# Substitutions in a minibinder against a START-like domain protein

The target is a START-like domain-containing protein from Leyella lascolaii.

Target sequence: MKKEKIVIEQRLNSKSPNIIWNLIGTPEGMGKWLADEIEQENDRLTFTWGKVWSNHEIRHARVIECEKFCNIRFVWEDEKEENTYVDLRMERNTLTGDFTLHITDFAEEEDVDALQSIWAENMKRLHHTSGL

Starting binder sequence: QETEREAQARFLWRILQDLQENGDRMSSEEFRELYRQAKEGFEEMRRKGYFEDEAEEAQAERMFIRFREKVRSR

Nothing here was measured: all structures and effects on binding are computed predictions.

Trial 1. As a result of R68K, predicted affinity is neither gained nor lost relative to the baseline, the best design so far. Arg68, on the binder's third helix, forms salt bridges with the target's Glu108, Glu110 and Asp111. Lysine lets go of Glu108 but keeps the others, so a positive charge may be enough here. The starting design remains the baseline.

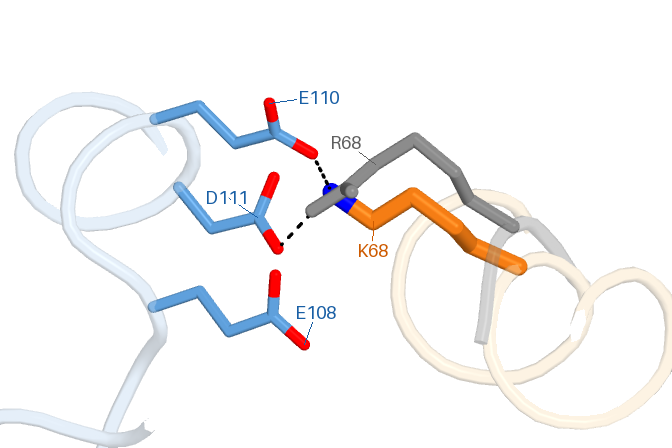
R68K beside target Glu108, Glu110 and Asp111, with the old side chain gray, the new one orange and target residues blue. Only one of the repeated predictions is pictured each time, with dashes for its possible hydrogen bonds; the description keeps to bonds found in a majority of the models.

Trial 2. The binder is altered by W13Y, and its modeled grip stays about as it was. Trp13, on the first helix, rests against the target's loop residue Asn55, and tyrosine does the same. The binder's Gln17 and Gln59 gain hydrogen bonds to Asn55, while its Arg68 and Ser73 lose polar contacts. Either aromatic ring seems to serve, and Trp13 stays.

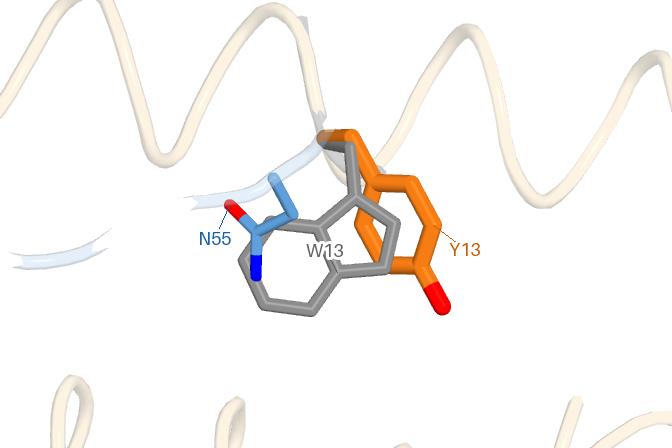
W13Y next to target Asn55.

Trial 3. What is modeled here is Q20F, A58E and R68M together, and they appear to impair binding severely. No reliable bound arrangement emerges, so only the old contacts can guide us. Phenylalanine cannot reproduce the hydrogen bonds from Gln20 to the target backbone at His56 and Ile58, and methionine cannot form the salt bridges of Arg68. Glutamate puts a charge where Ala58 grazed the target's hydrophobic Ile118. Any of these could be responsible, and all are discarded.

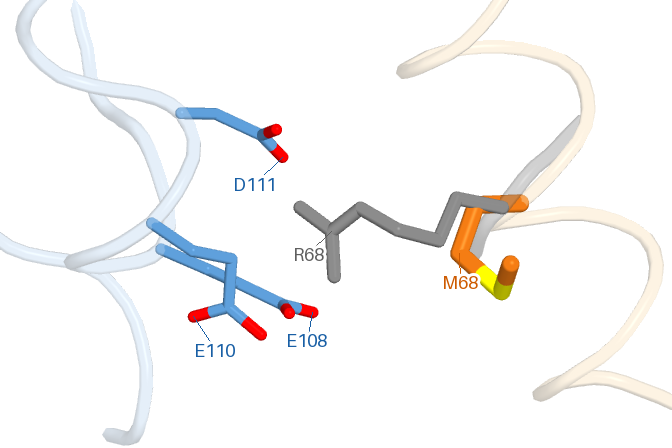
R68M, laid onto the earlier design's pose, with target Glu108, Glu110 and Asp111.

Trial 4. With S73D, predicted affinity is essentially unchanged. Ser73, near the end of the third helix, lies against the target's Lys80 and hydrogen bonds to it. Aspartate might be expected to pair with that lysine, but it only brushes it. The original hydrogen bond therefore seems to count for little, and the baseline stands.

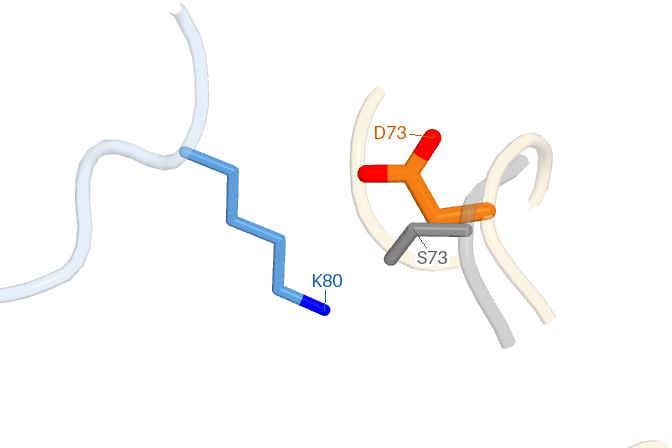
S73D near target Lys80.

Trial 5. The binder receives E54K, and its predicted grip tightens. Glu54, early in the third helix, has a salt bridge with the target's Lys124 but also sits close to the negative Glu121. Lysine gives up the bridge and makes only light contact with Glu121, so relief of repulsion is a plausible reason for the gain. Packing also appears between binder Gln20 and target Glu57, binder Ile65 and target Leu115, and binder Arg72 and target Glu108. This design becomes the baseline.

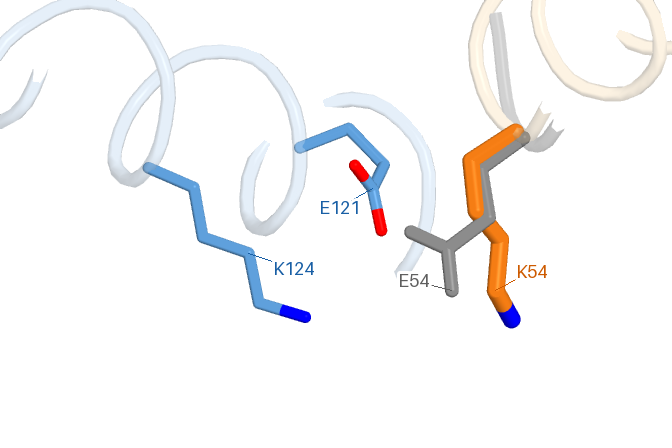
E54K with target Glu121 and Lys124.

Trial 6. Modeling G41A suggests that binding is unaffected. Position 41 lies on the binder's second helix, and neither residue there makes lasting contact with the target. Alanine generally suits a helix better than glycine, but no benefit to binding shows up, and the substitution is left behind.

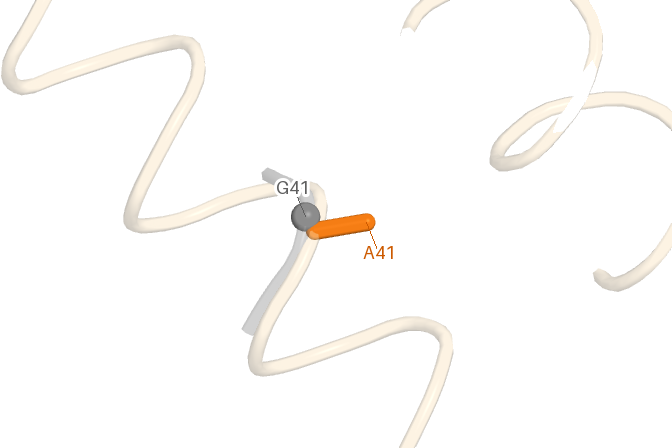
G41A, with no target residue close enough to be drawn.

Trial 7. As a result of R68K, now made alongside Lys54, predicted affinity neither rises nor falls appreciably. Lysine again keeps the salt bridges to the target's Glu110 and Asp111 and drops the one to Glu108. The binder's Ile65 loses packing against target Ala114 and Leu115, while its Glu69 no longer crowds target Asp111. These shifts may offset each other, and Arg68 is retained.

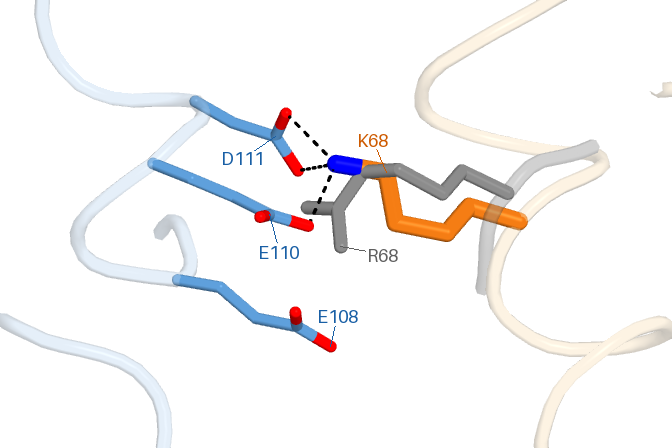
R68K with target Glu108, Glu110 and Asp111.

Trial 8. The binder is altered by R66H, and its modeled grip loosens greatly. Arg66 reaches from the third helix to form salt bridges with the target's Glu57 and Asp78 and a hydrogen bond to the backbone of Ile58. Histidine still touches target Arg59 and hydrogen bonds to Asp78, but the salt bridges and the backbone bond are gone. Being shorter and mostly uncharged, it probably cannot satisfy this acidic pair. The baseline keeps Arg66.

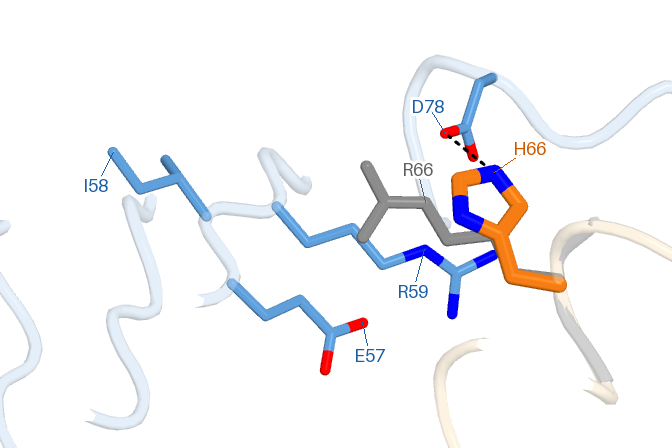
R66H among target Glu57, Ile58, Arg59 and Asp78.

Trial 9. What is modeled in this case is E69I, and it appears to leave binding much the same. Glu69, on the third helix, pairs with the target's Lys3 but lies near the like charges of Glu79, Glu108 and Asp111. Isoleucine removes both attraction and repulsion and settles against target Glu79 and Lys80. The trade seems to be even, so it is not adopted.

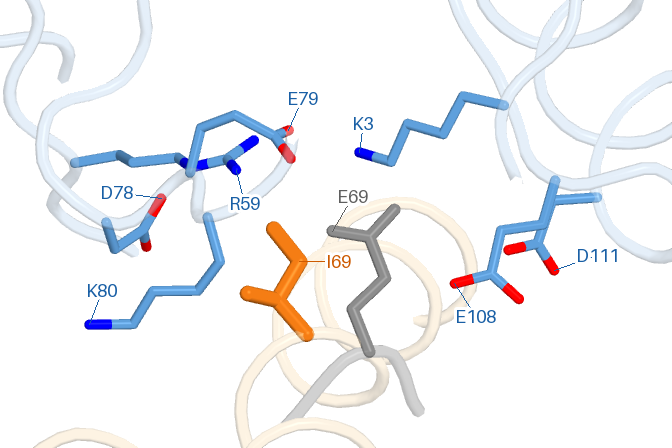
E69I with target Lys3, Glu79, Lys80, Glu108 and Asp111.

Trial 10. As a result of M63R, predicted affinity is lost. Met63, on the third helix, packs against the target's Glu57. Arginine keeps that contact and adds hydrogen bonds to target Asn55 and the backbone of His56. However, the binder's Gln20 and Arg66 both lose their bonds to the backbone of target Ile58, and its Arg68 loses target Glu108. The new bonds may come at the expense of more valuable ones, and Met63 stays.

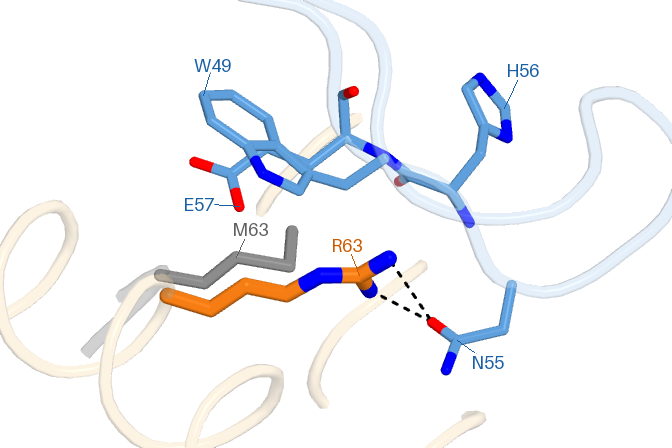
M63R beside target Trp49, Asn55, His56 and Glu57.

Trial 11. The binder is altered by E21L, R62A and E69Y, and its predicted grip weakens drastically. No trustworthy complex is obtained. In the baseline, Glu21 only skims the target's His56 and Glu69 pairs with its Lys3, while Arg62 lies against its Trp49 and Ile118 and forms a salt bridge with Glu57. Alanine can do little of that work, making R62A a natural suspect, but the effects cannot be separated. None is carried forward.

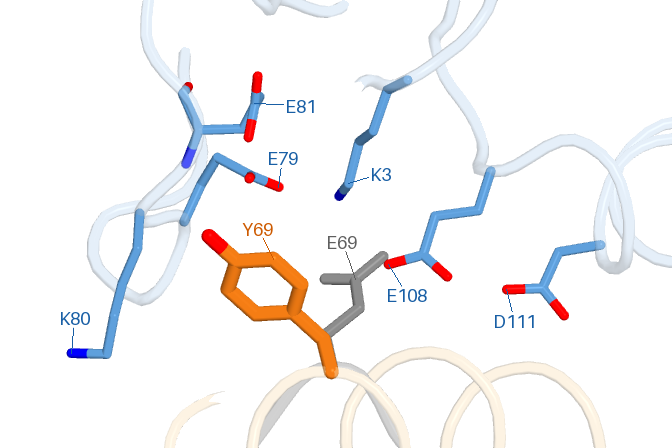
E69Y near target Lys3, Glu79, Lys80, Glu108 and Asp111.

Trial 12. Modeling E69D points to enhanced binding. The shorter aspartate keeps the salt bridge with the target's Lys3 and is no longer close to Asp111, although it remains near Glu79 and Glu108. As with Ile69, the binder's Arg68 gives up target Glu108 and packs against Asp111. Isoleucine shed the attraction along with the repulsion, so aspartate's advantage may lie in easing one while preserving the other. It joins Lys54 in the baseline.

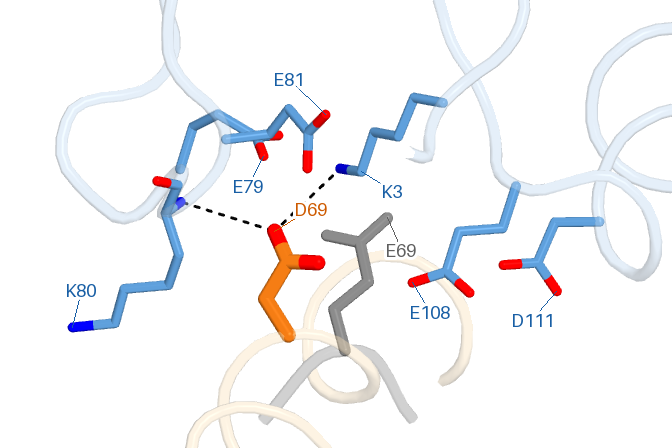
E69D with target Lys3, Glu79, Glu108 and Asp111.

Trial 13. As a result of A58M, E61Q and R66K, all on the third helix, predicted affinity is gained. Where Ala58 hardly reached the target's Ile118, methionine spreads across Ser117, Ile118 and Glu121. Gln61 touches target Ala114 and Ile118 more lightly than Glu61 did. Lys66 keeps the salt bridge to target Glu57 and lies along Arg59 and Asp78, though it loses the Asp78 bridge and the backbone bond to Ile58. The binder's Arg68 also leaves target Glu110. The added packing may help, but no substitution can be credited alone, and all three enter the baseline.

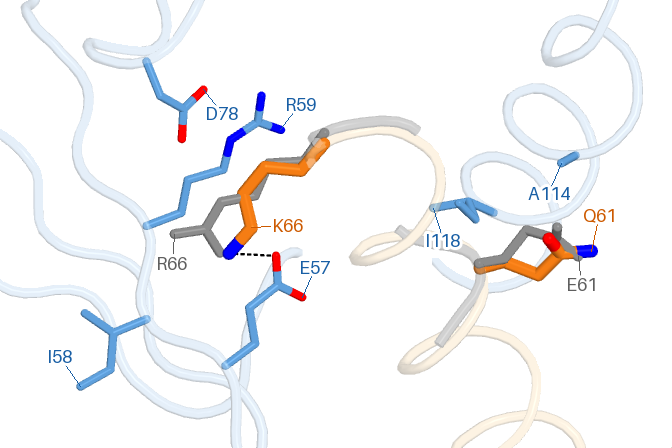
R66K and E61Q with target Glu57, Arg59, Asp78, Ala114 and Ile118.

Trial 14. The binder is altered by K66S, and its modeled grip loosens. Serine touches only the target's Arg59, losing lysine's salt bridge with Glu57 and its packing against Glu57 and Asp78. Together with the histidine result, this suggests that the position needs a long, positive side chain that reaches Glu57. Lys66 is kept.

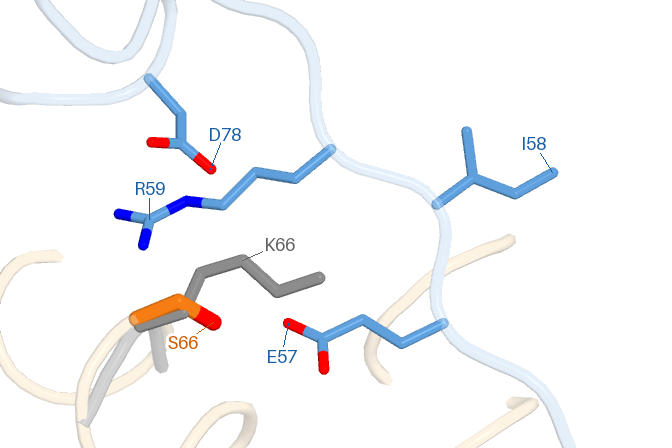
K66S among target Glu57, Ile58, Arg59 and Asp78.

Trial 15. What is modeled here is Q61L, and it appears to leave binding about level. Leucine packs against the target's Ala114 and Ile118, which glutamine only grazes, and the binder's Gln59 gains contact with target His56. Although leucine suits these hydrophobic neighbors, closer packing at this position seems to add little. Gln61 remains.

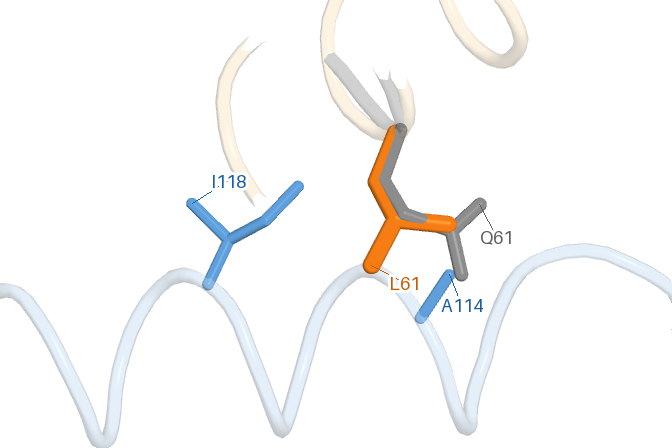
Q61L against target Ala114 and Ile118.

Trial 16. As a result of R68K on the present baseline, predicted affinity falls. Arg68 now both packs against the target's Asp111 and pairs with its charge. Lysine forms salt bridges with Asp111 and Glu110 but lacks that packing, which was also absent from the baselines where this swap was neutral. Arginine's broad, flat end may have become useful as its neighbors changed, and it stays.

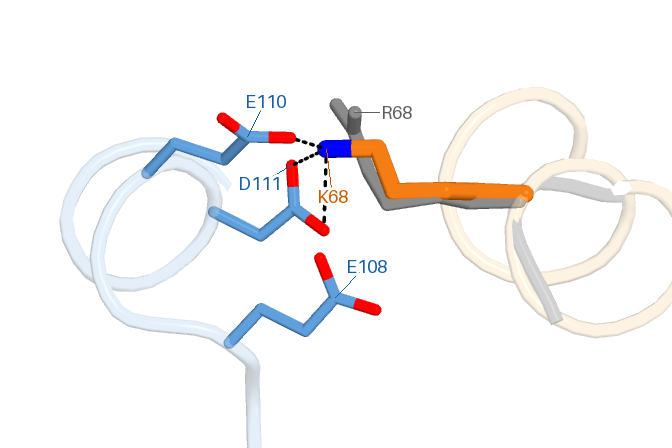
R68K near target Glu108, Glu110 and Asp111.

Trial 17. The binder receives K70L, and its predicted grip slackens. Lys70, on the third helix, has no persistent contact with the target, and leucine merely brushes target Lys80. The contacts do not explain the decline, although losing a positive charge near an acidic surface could contribute. The baseline is unchanged.

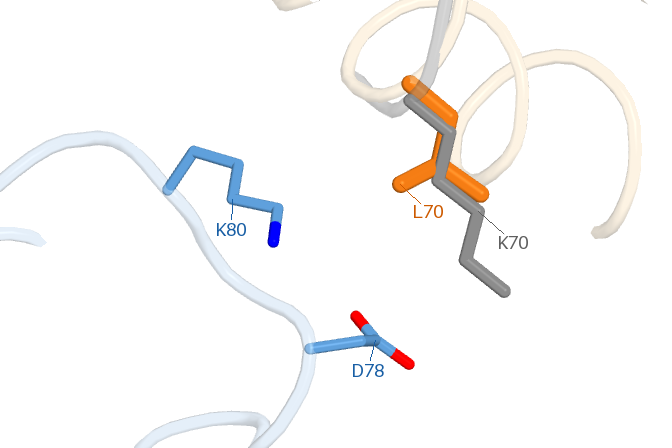
K70L near target Asp78 and Lys80.

Trial 18. Modeling I65L indicates impaired binding. Ile65, on the third helix, fits against the target's Asp111, Ala114 and Leu115. Leucine is the same size but branches farther from the backbone, and it loses Ala114. The binder's Arg68 regains its salt bridge and packing with target Glu110, apparently without making up the difference. Side-chain shape seems to matter here, and Ile65 is retained.

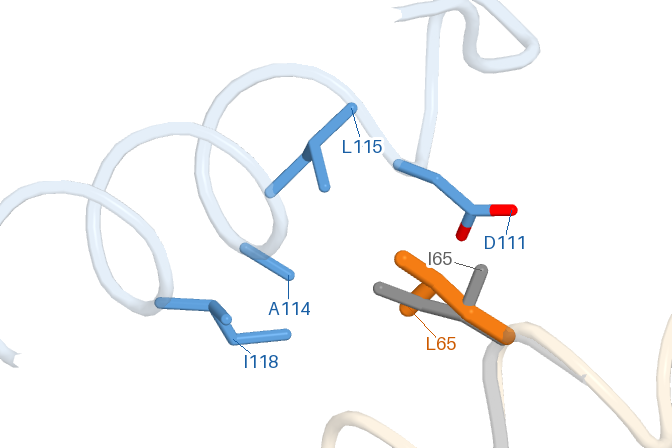
I65L with target Asp111, Ala114, Leu115 and Ile118.

The best design overall comes from trial 13 and carries E54K, A58M, E61Q, R66K and E69D. It is predicted to bind far better than the starting design, and its interface is modeled with confidence.

Final binder sequence: QETEREAQARFLWRILQDLQENGDRMSSEEFRELYRQAKEGFEEMRRKGYFEDKAEEMQAQRMFIKFRDKVRSR

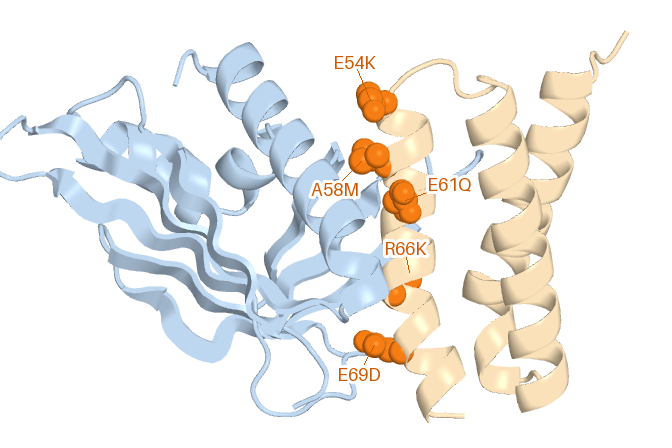
The whole final complex, with the target pale blue, the binder pale orange and the side chains that differ from the start as orange spheres.

The predictions favor a binder whose third helix carries most of the interface and matches a largely acidic surface. They favor a long, positive side chain at position 66 reaching target Glu57, arginine at 68 against target Asp111, and lysine over glutamate at 54 beside target Glu121. At 69, a short aspartate keeps target Lys3 engaged with less apparent repulsion. Binder Arg62 and Arg72 also form salt bridges, though neither was tested alone.

For packing, the predictions favor isoleucine at 65 against target Ala114 and Leu115, and methionine over arginine at 63. Methionine at 58 covers target Ile118, but its evidence comes from a combined trial. On the first helix, Gln17 and Gln20 hydrogen bond to the target backbone around His56 and Ile58, and either tryptophan or tyrosine serves at 13. Binder positions 41, 61 and 73 tolerate the substitutions tried.

The predictions argue against short or uncharged residues at 66, leucine at 65 or 70, and combinations that strip polar contacts from positions 20 and 68 or from 62 and 69. They also give no reliable reward for simply adding contacts, so each new one should be weighed against those it displaces.